Nanobody edits against a carboxymuconolactone decarboxylase-like protein

The surface this nanobody covers is made of helices and adjoining loops, with nonpolar side chains flanked by charged ones. It belongs to a carboxymuconolactone decarboxylase-like domain-containing protein from Pseudomonadota. All structures and binding outcomes here are computed, and none is measured.

Target sequence: MTYLNPPDASTLDEVKDELAFVAMAMGFEANSMKIMAHRPGILRGFLGLMAPVIGPDAVLDAGLRQMVAHIASAAAGCRYCQAHTAHGADHAGVSRDKIEALWTYADSPLFSDAERAALHLAQAAGSVPNQTEASHFEAVKAHFSEPEIVEIVAVISAFGFLNRWNDTFATSLEDSPLAFAEASLSSAGWTAGKHG

Starting nanobody: QVQLQESGGGLVQAGGSLRLSCAASGSTSGIWFMGWYRQAPGKQRELVAHSSYNGITNYADSVKGRFTISRDNAKNTVYLQMNSLKPEDTAVYYCNAIRYTPRGRLEHYWGQGTQVTVSS

Predicted starting complex, target first:
């Protein structure tokens, strides 16, 4: 049960275009954004950052971006964001087999060396305390351009914000990402926890 | 700034199929959504379907299960496959593109519309 109620209808109406944008982009109304809507300026600022990170002009492969976000979120312990990013990876065309194998990325033949390097960085960066080292950057520099590396870290950082946000509020999982996570992640030990 | 070119409309008998296409040209960066609205005589324009650039789709309840939207990002083109057409599907179908600007604003762009007529 989310620990804070969303704002009243008049406040939600002030940001209806922003909330509609999120709903169209995700395929459902995001509970995290409804809470943020208590402060329209914070919602708008967050979307202004998030849109270029995950939008159509981003240079990083969309499937990899979602897998990076997933591993960073799992390293941070955010079950809400794990569900959302697995769901997002599926929509970006990542195969079900790859999604189910994400936490064995280091040893699975389903992942390229480039993908392993990005996911290893994501795991280290999402860990508390942070575990990044120069060797993580040596690995990603072998496969990615500087703009792509910036986007990898930007995705990790934006989801770091969301990990802390959703875990603090115990944001309730929406039906669609919940159903997807139950079907695709439960065999690897995922549960909704307090986001259920 | 964004120009939308529609094709594929026409006359079809009930139960039949049509495929609409819409290509975007011009300043196409920042286009998050492409899709279709329709307007029947005497009615308000209504959403039919949208596709996000990353493949998330939304459908009006009245067309769900009968219509399929798809998107080819390389060609900046969206398609609407319309199956099991009914007379109530008769309308002008408008291609729509939605940009999210760096300043956090949604901008809508519209095609000129293509007539779909479903006879009984």
């Amino acid at each position: 049960m989310t620990y804070l109620n969303p704002p009243d209808a008049s406040t939600l109406d002030e940001v209806k275009d922003e909330l509609a944008f999120v709903a169209m982009a995700m395929g459902f109304e995001a509970n995290s954004m409804k809470i943020m809507a208590h402060r329209p300026g914070i919602l708008r600022g967050f979307l202004g950052l998030m849109a270029p990170v995950i939008g159509p002009d981003a240079v990083l492969d969309a499937g990899l971006r979602q897998m990076v976000a997933h591993i960073a979120s799992a390293a941070a312990g955010c079950r809400y964001c794990q569900a959302h990013t697995a769901h997002g990876a599926d929509h970006a065309g990542v195969s079900r087999d790859k999604i189910e194998a994400l936490w064995t990325y280091a040893d699975s033949p389903l992942f390229s060396d480039a993908e392993r390097a990005a996911l290893h960085l994501a795991q280290a960066a999402g860990s508390v305390p942070n575990q990044t080292e120069a060797s993580h950057f040596e690995a990603v520099k072998a496969h990615f351009s500087e703009p792509e590396i910036v986007e990898i870290v930007a995705v990790i950082s934006a989801f770091g914000f969301l990990n802390r946000w959703n875990d603090t509020f115990a944001t309730s999982l929406e039906d669609s990402p919940l159903a997807f996570a139950e079907a695709s992640l439960s065999s690897a030990g995922w549960t909704a926890g307090k986001h259920g | 700034q964004v120009q939308l070119q529609e094709s594929g409309g026409g006359l079809v008998q009930a139960g039949g199929s049509l495929r609409l296409s819409c290509a975007a040209s011009g300043s196409t960066s920042g286009i998050w959504f492409m899709g279709w609205y329709r307007q029947a005589p005497g009615k308000q324009r209504e959403l039919v379907a949208h596709s996000s650039y990353n493949g998330i789709t939304n459908y009006a309840d009245s067309v769900k299960g009968r219509f399929t939207i798809s998107r080819d990002n390389a060609k900046n083109t969206v398609y609407l496959q319309m199956n099991s057409l009914k007379p109530e599907d008769t309308a002008v179908y408008y291609c729509n593109a939605i940009r999210y600007t760096p300043r956090g604003r949604l901008e809508h762009y519209w095609g000129q519309g293509t007539q779909v007529t479903v006879s009984s």

Residues are numbered sequentially along each chain, without an antibody numbering scheme. Every edit is in the binder, and each design is built on and compared with the current lead, initially the starting nanobody.

How do S29T in CDR1, N58T in CDR2 and L106R in CDR3 fare together: better, worse or equivalent?

Result: Predicted to bind worse. Binder position 29 only grazes target D57 either way. T58 loses the hydrogen bond that N58 makes to the target's M24 backbone. R106 keeps target F21 and trades packing on D17 for packing and a salt bridge with E18. The lost hydrogen bond may outweigh the new charge pair, but the edits are not tested separately.

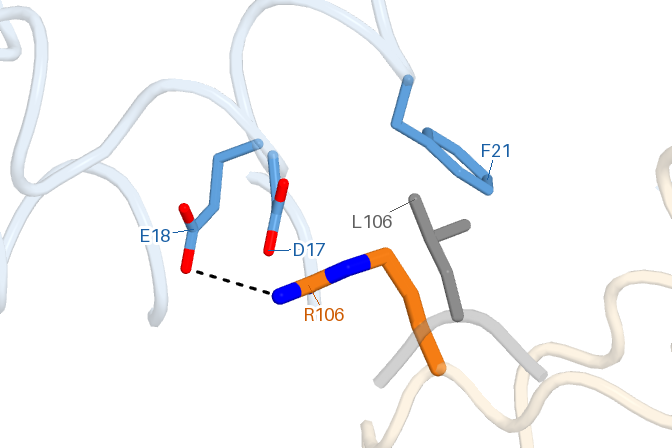
L106R beside target D17, E18 and F21, with the old side chain gray, the new one orange and target residues blue. In every panel, a dashed line is a polar contact in that particular model; a bond that most other predictions lack is treated as absent in the text.

Is a design with S52T in CDR2 plus Y100Q and L106T in CDR3 going to bind worse?

Result: Yes, far worse by prediction. T52 gains only a faint touch on target M24 and A25. Q100 keeps the tyrosine's contacts with target F21 and A51 but loses L47, while T106 merely brushes D17 and F21. Binder I56 also leaves target M26. Thinner nonpolar packing is a plausible cause, though no single edit can be blamed.

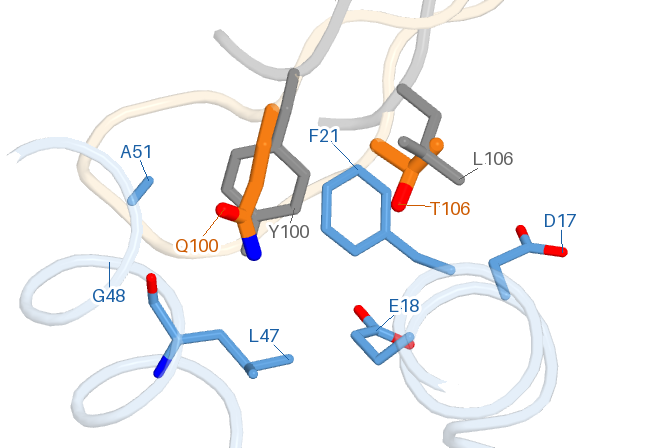
Y100Q and L106T with target D17, E18, F21, L47, G48 and A51.

What is the call on F33Y in CDR1: keep, cut or indifferent?

Result: Cut; predicted binding worsens. The ring still lies against target F21 and M24, and a backbone hydrogen bond replaces its packing on A25. Elsewhere, binder Y53 loses its hydrogen bond to target R65. Accommodating the extra hydroxyl may cost more than the new bond repays.

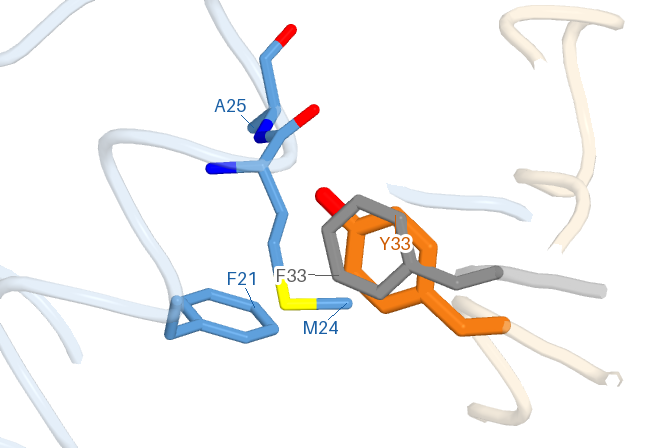
F33Y with target F21, M24 and A25.

Are W32M in CDR1 with Y53V and N58L in CDR2 predicted to strengthen or weaken binding?

Result: Predicted to weaken it greatly. In the current lead, W32 spans target F21, A25, A51, I54, G55 and P56. Y53 packs on target G55 and P56 and hydrogen bonds to R65 and the I54 backbone, while N58 bonds to the M24 backbone. The edited binder has no reliable modelled placement, so its contacts are unknown. Removing large rings and hydrogen-bonding groups together probably leaves too little to hold it.

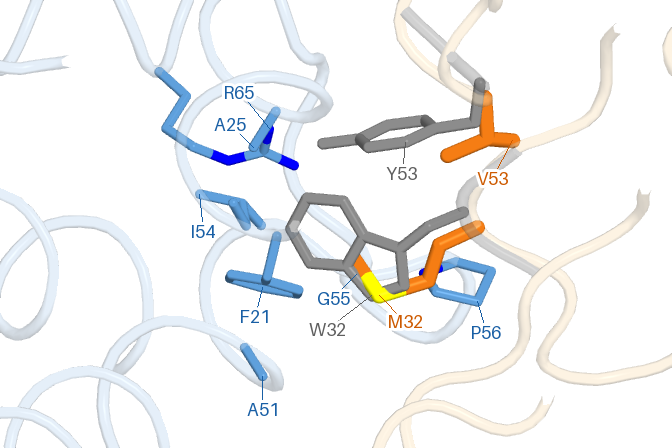
W32M and Y53V with target F21, A25, A51, I54, G55, P56 and R65.

Is L106V in CDR3 worth synthesizing for tighter binding?

Result: Probably not; predicted binding looks unchanged. The shorter valine stays on target F21 but no longer reaches D17, and binder I56 loses target M26. Those lost contacts appear to matter little here.

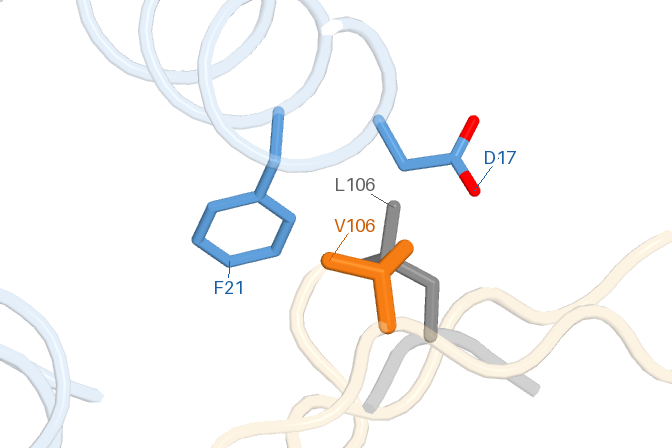
L106V with target D17 and F21.

Evaluate W32V in CDR1: better binder, worse binder or equivalent?

Result: A far worse binder, as modelled. This edit alone leaves the nanobody without a trustworthy position on the target. Tryptophan's broad ring system bridges the target's F21 helix and the stretch from A51 to P56, a span valine could hardly cover. That suggests W32 anchors the interface.

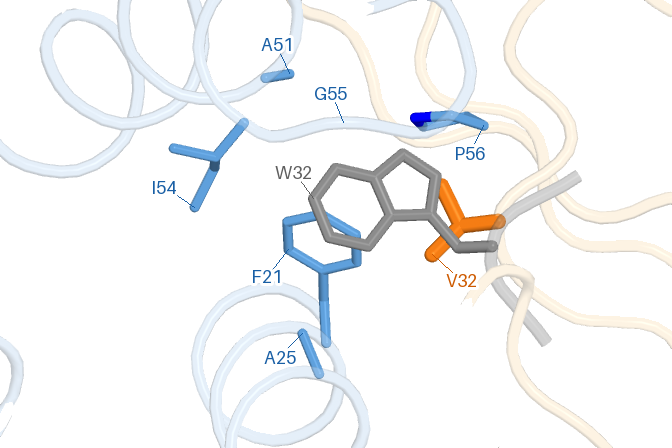
W32V with target F21, A25, A51, I54, G55 and P56.

Is the F33Q design, edited in CDR1, going to bind worse?

Result: No, about equally in the prediction. Glutamine retains target F21 and M24 and gives up A25, while binder S52 gains a hydrogen bond to the target's M24 backbone. The changes may offset each other, and an aromatic ring seems unnecessary at this position.

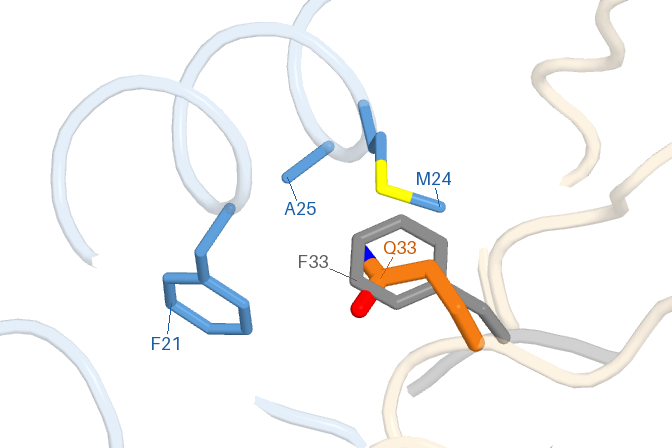
F33Q with target F21, M24 and A25.

Should Y100L in CDR3 be kept, cut or treated with indifference?

Result: Keep; predicted binding improves, and this becomes the current lead. Leucine meets the same target residues as tyrosine: F21, L47 and A51. Elsewhere, binder W32 loses target A51, binder I56 loses H91, and binder Y53 loses its bond to R65. The contacts do not explain the gain, though a compact aliphatic side chain may fit this nonpolar patch better.

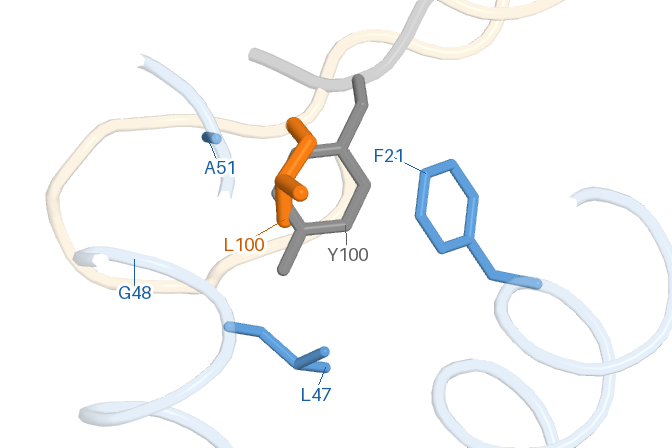
Y100L with target F21, L47, G48 and A51.

Is F33I in CDR1 predicted to strengthen or weaken binding?

Result: Predicted to strengthen it greatly, so the current lead now carries both Y100L and F33I. Isoleucine keeps the contacts with target F21, M24 and A25, while binder I56 and I98 pick up target H91 and M24, respectively. A smaller side chain that remains nonpolar may let its neighbours settle closer. That would fit the earlier results with bulkier tyrosine and polar glutamine.

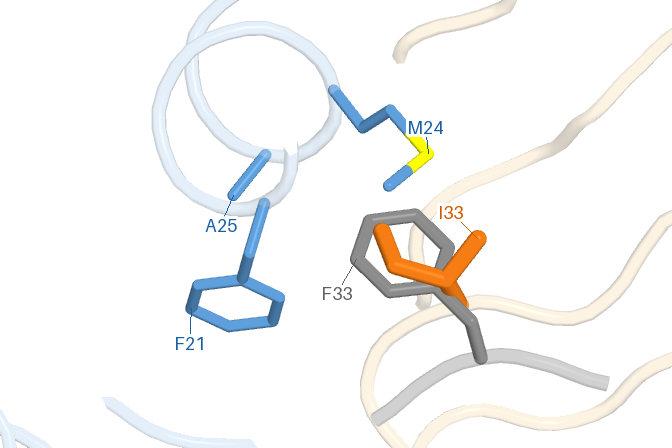
F33I with target F21, M24 and A25.

Would I31K in CDR1 be worth making for tighter binding?

Result: No, it is expected to bind far worse. Both side chains only skim target P56, so the direct contact does not explain the drop. Binder Y53 loses its bond to the target's I54 backbone, binder L106 leaves target E18, and binder R105 comes against target R44, pairing positive charges. I31 may help shape the loop that presents W32.

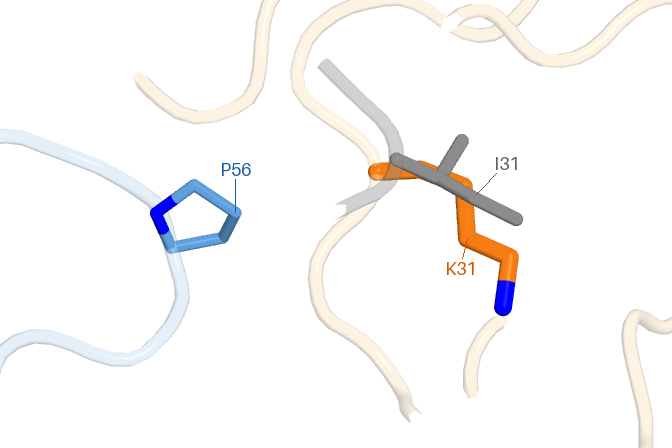
I31K beside target P56.

Is Y53F in CDR2 better, worse or equivalent?

Result: Equivalent in predicted binding, so tyrosine stays. Removing the hydroxyl costs the hydrogen bond to the target's I54 backbone, but the ring remains on G55 and P56. That bond appears dispensable while the ring packing survives.

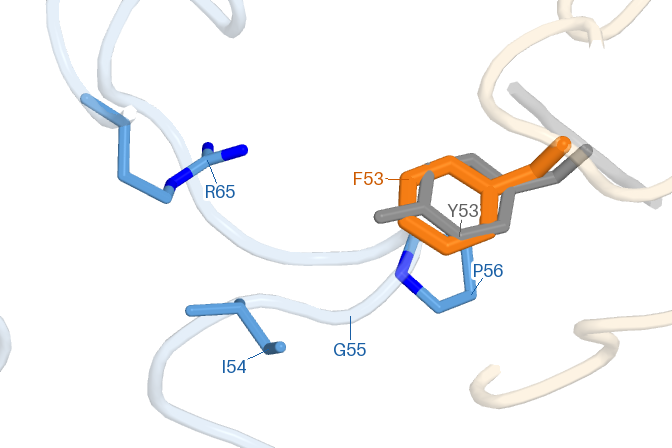
Y53F with target I54, G55, P56 and R65.

Will L100S in CDR3 make binding worse?

Result: Yes, it is predicted to. Serine loses target L47 and makes only glancing contact with F21 and A51, and binder I33 slips off target A25. A small polar side chain probably leaves this hydrophobic patch underfilled.

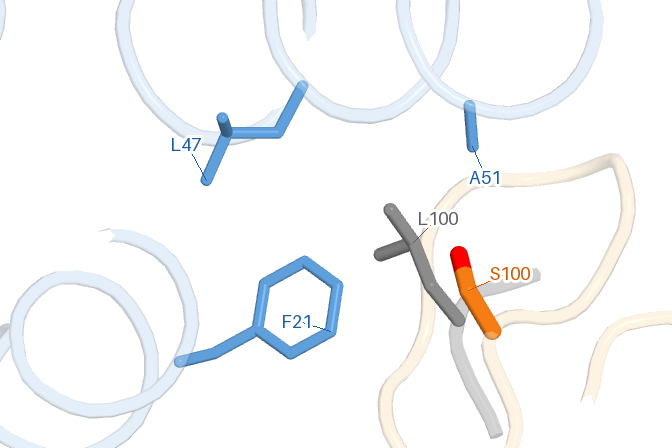
L100S with target F21, L47 and A51.

Keep, cut or indifferent: where does H50L in CDR2 fall?

Result: Cut; computed binding worsens. Leucine rests on target M24, as histidine does. Binder N54 gains a hydrogen bond to the target's A25 backbone, and binder I56 and N58 gain packing on G27 and M24, respectively. However, binder I33 loses target A25 and binder I98 loses M24. The interface seems to shift, with the new contacts failing to compensate.

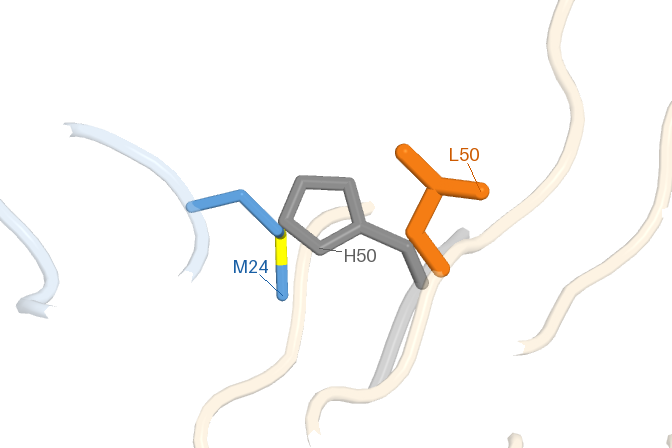
H50L beside target M24.

Do W32F in CDR1, Y53E in CDR2 and L100M in CDR3 together strengthen or weaken binding?

Result: They are predicted to weaken it. F32 keeps target F21, G55 and P56 and gains A51, but loses A25 and I54. E53 retains only target P56, losing G55 and the bond to the I54 backbone. M100 preserves leucine's contacts. Reduced aromatic coverage is a likely cause, though the combination hides each edit's share.

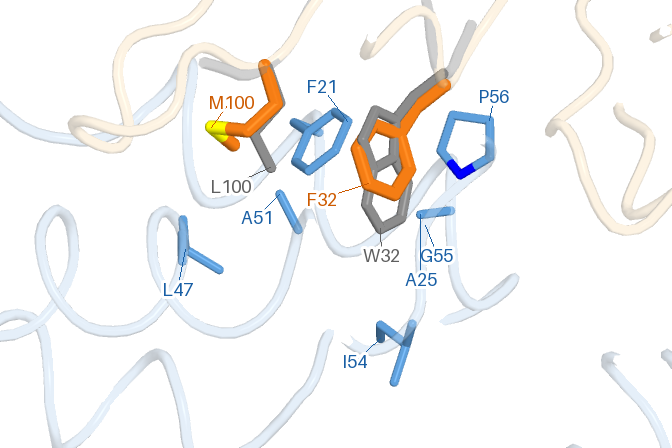
W32F and L100M with target F21, A25, L47, A51, I54, G55 and P56.

Is a design with I98G, L100V and L106Y, all in CDR3, worth synthesizing for tighter binding?

Result: Yes, likely worth it; predicted binding improves and it becomes the current lead. G98 gives up isoleucine's packing on target F21 and M24, while V100 holds F21, L47 and A51. Y106 keeps target D17 and F21, reaches M24, and meets E18 through a backbone hydrogen bond in place of packing. Glycine may make room for the tyrosine, but no edit can be credited alone. The gain comes despite binder R105 lying against the like-charged target R44.

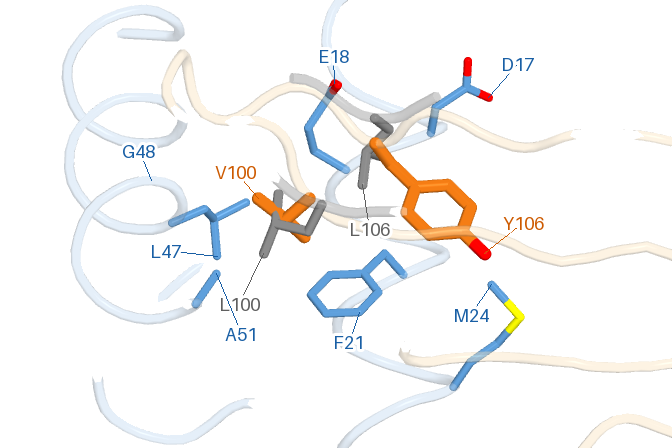
L106Y and L100V with target D17, E18, F21, M24, L47, G48 and A51.

This last design is the best overall, with a confidently modelled interface and far better predicted binding than the start. It carries F33I, I98G, Y106 in place of L106, and V100 in place of the original Y100.

Final nanobody: QVQLQESGGGLVQAGGSLRLSCAASGSTSGIWIMGWYRQAPGKQRELVAHSSYNGITNYADSVKGRFTISRDNAKNTVYLQMNSLKPEDTAVYYCNAGRVTPRGRYEHYWGQGTQVTVSS

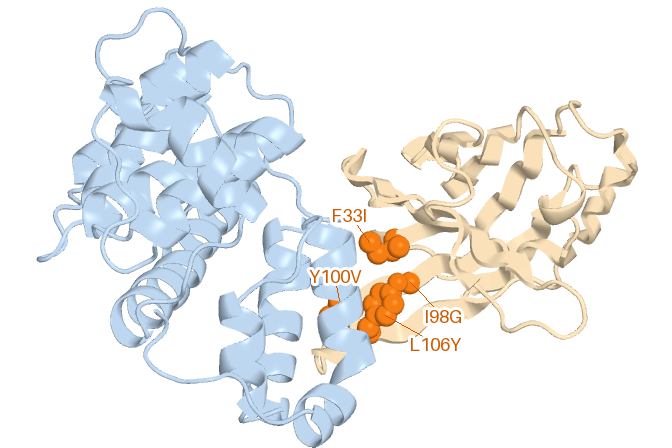
The whole final complex, with the target pale blue, the binder pale orange and side chains that differ from the start as orange spheres.

For this target, the predictions favor close nonpolar packing around its F21 and M24, extending to L47, A51 and the G55–P56 loop. On the binder, they favor tryptophan at 32 as the broad anchor, isoleucine at 33, and a medium-sized aliphatic residue such as leucine or valine at 100. An aromatic ring suits 53, with the hydroxyl optional. Tyrosine at 106 is supported only in combination with G98 and V100. The best design also retains H50 on target M24, I56 on target M26 and H91, and a backbone hydrogen bond from G30 to target D57.

The predictions argue against shrinking binder W32, or placing lysine at 31, tyrosine at 33, leucine at 50 or serine at 100. They also give no reason to trade snug packing for extra polar contacts, since several designs gain a hydrogen bond or salt bridge and are still expected to bind worse.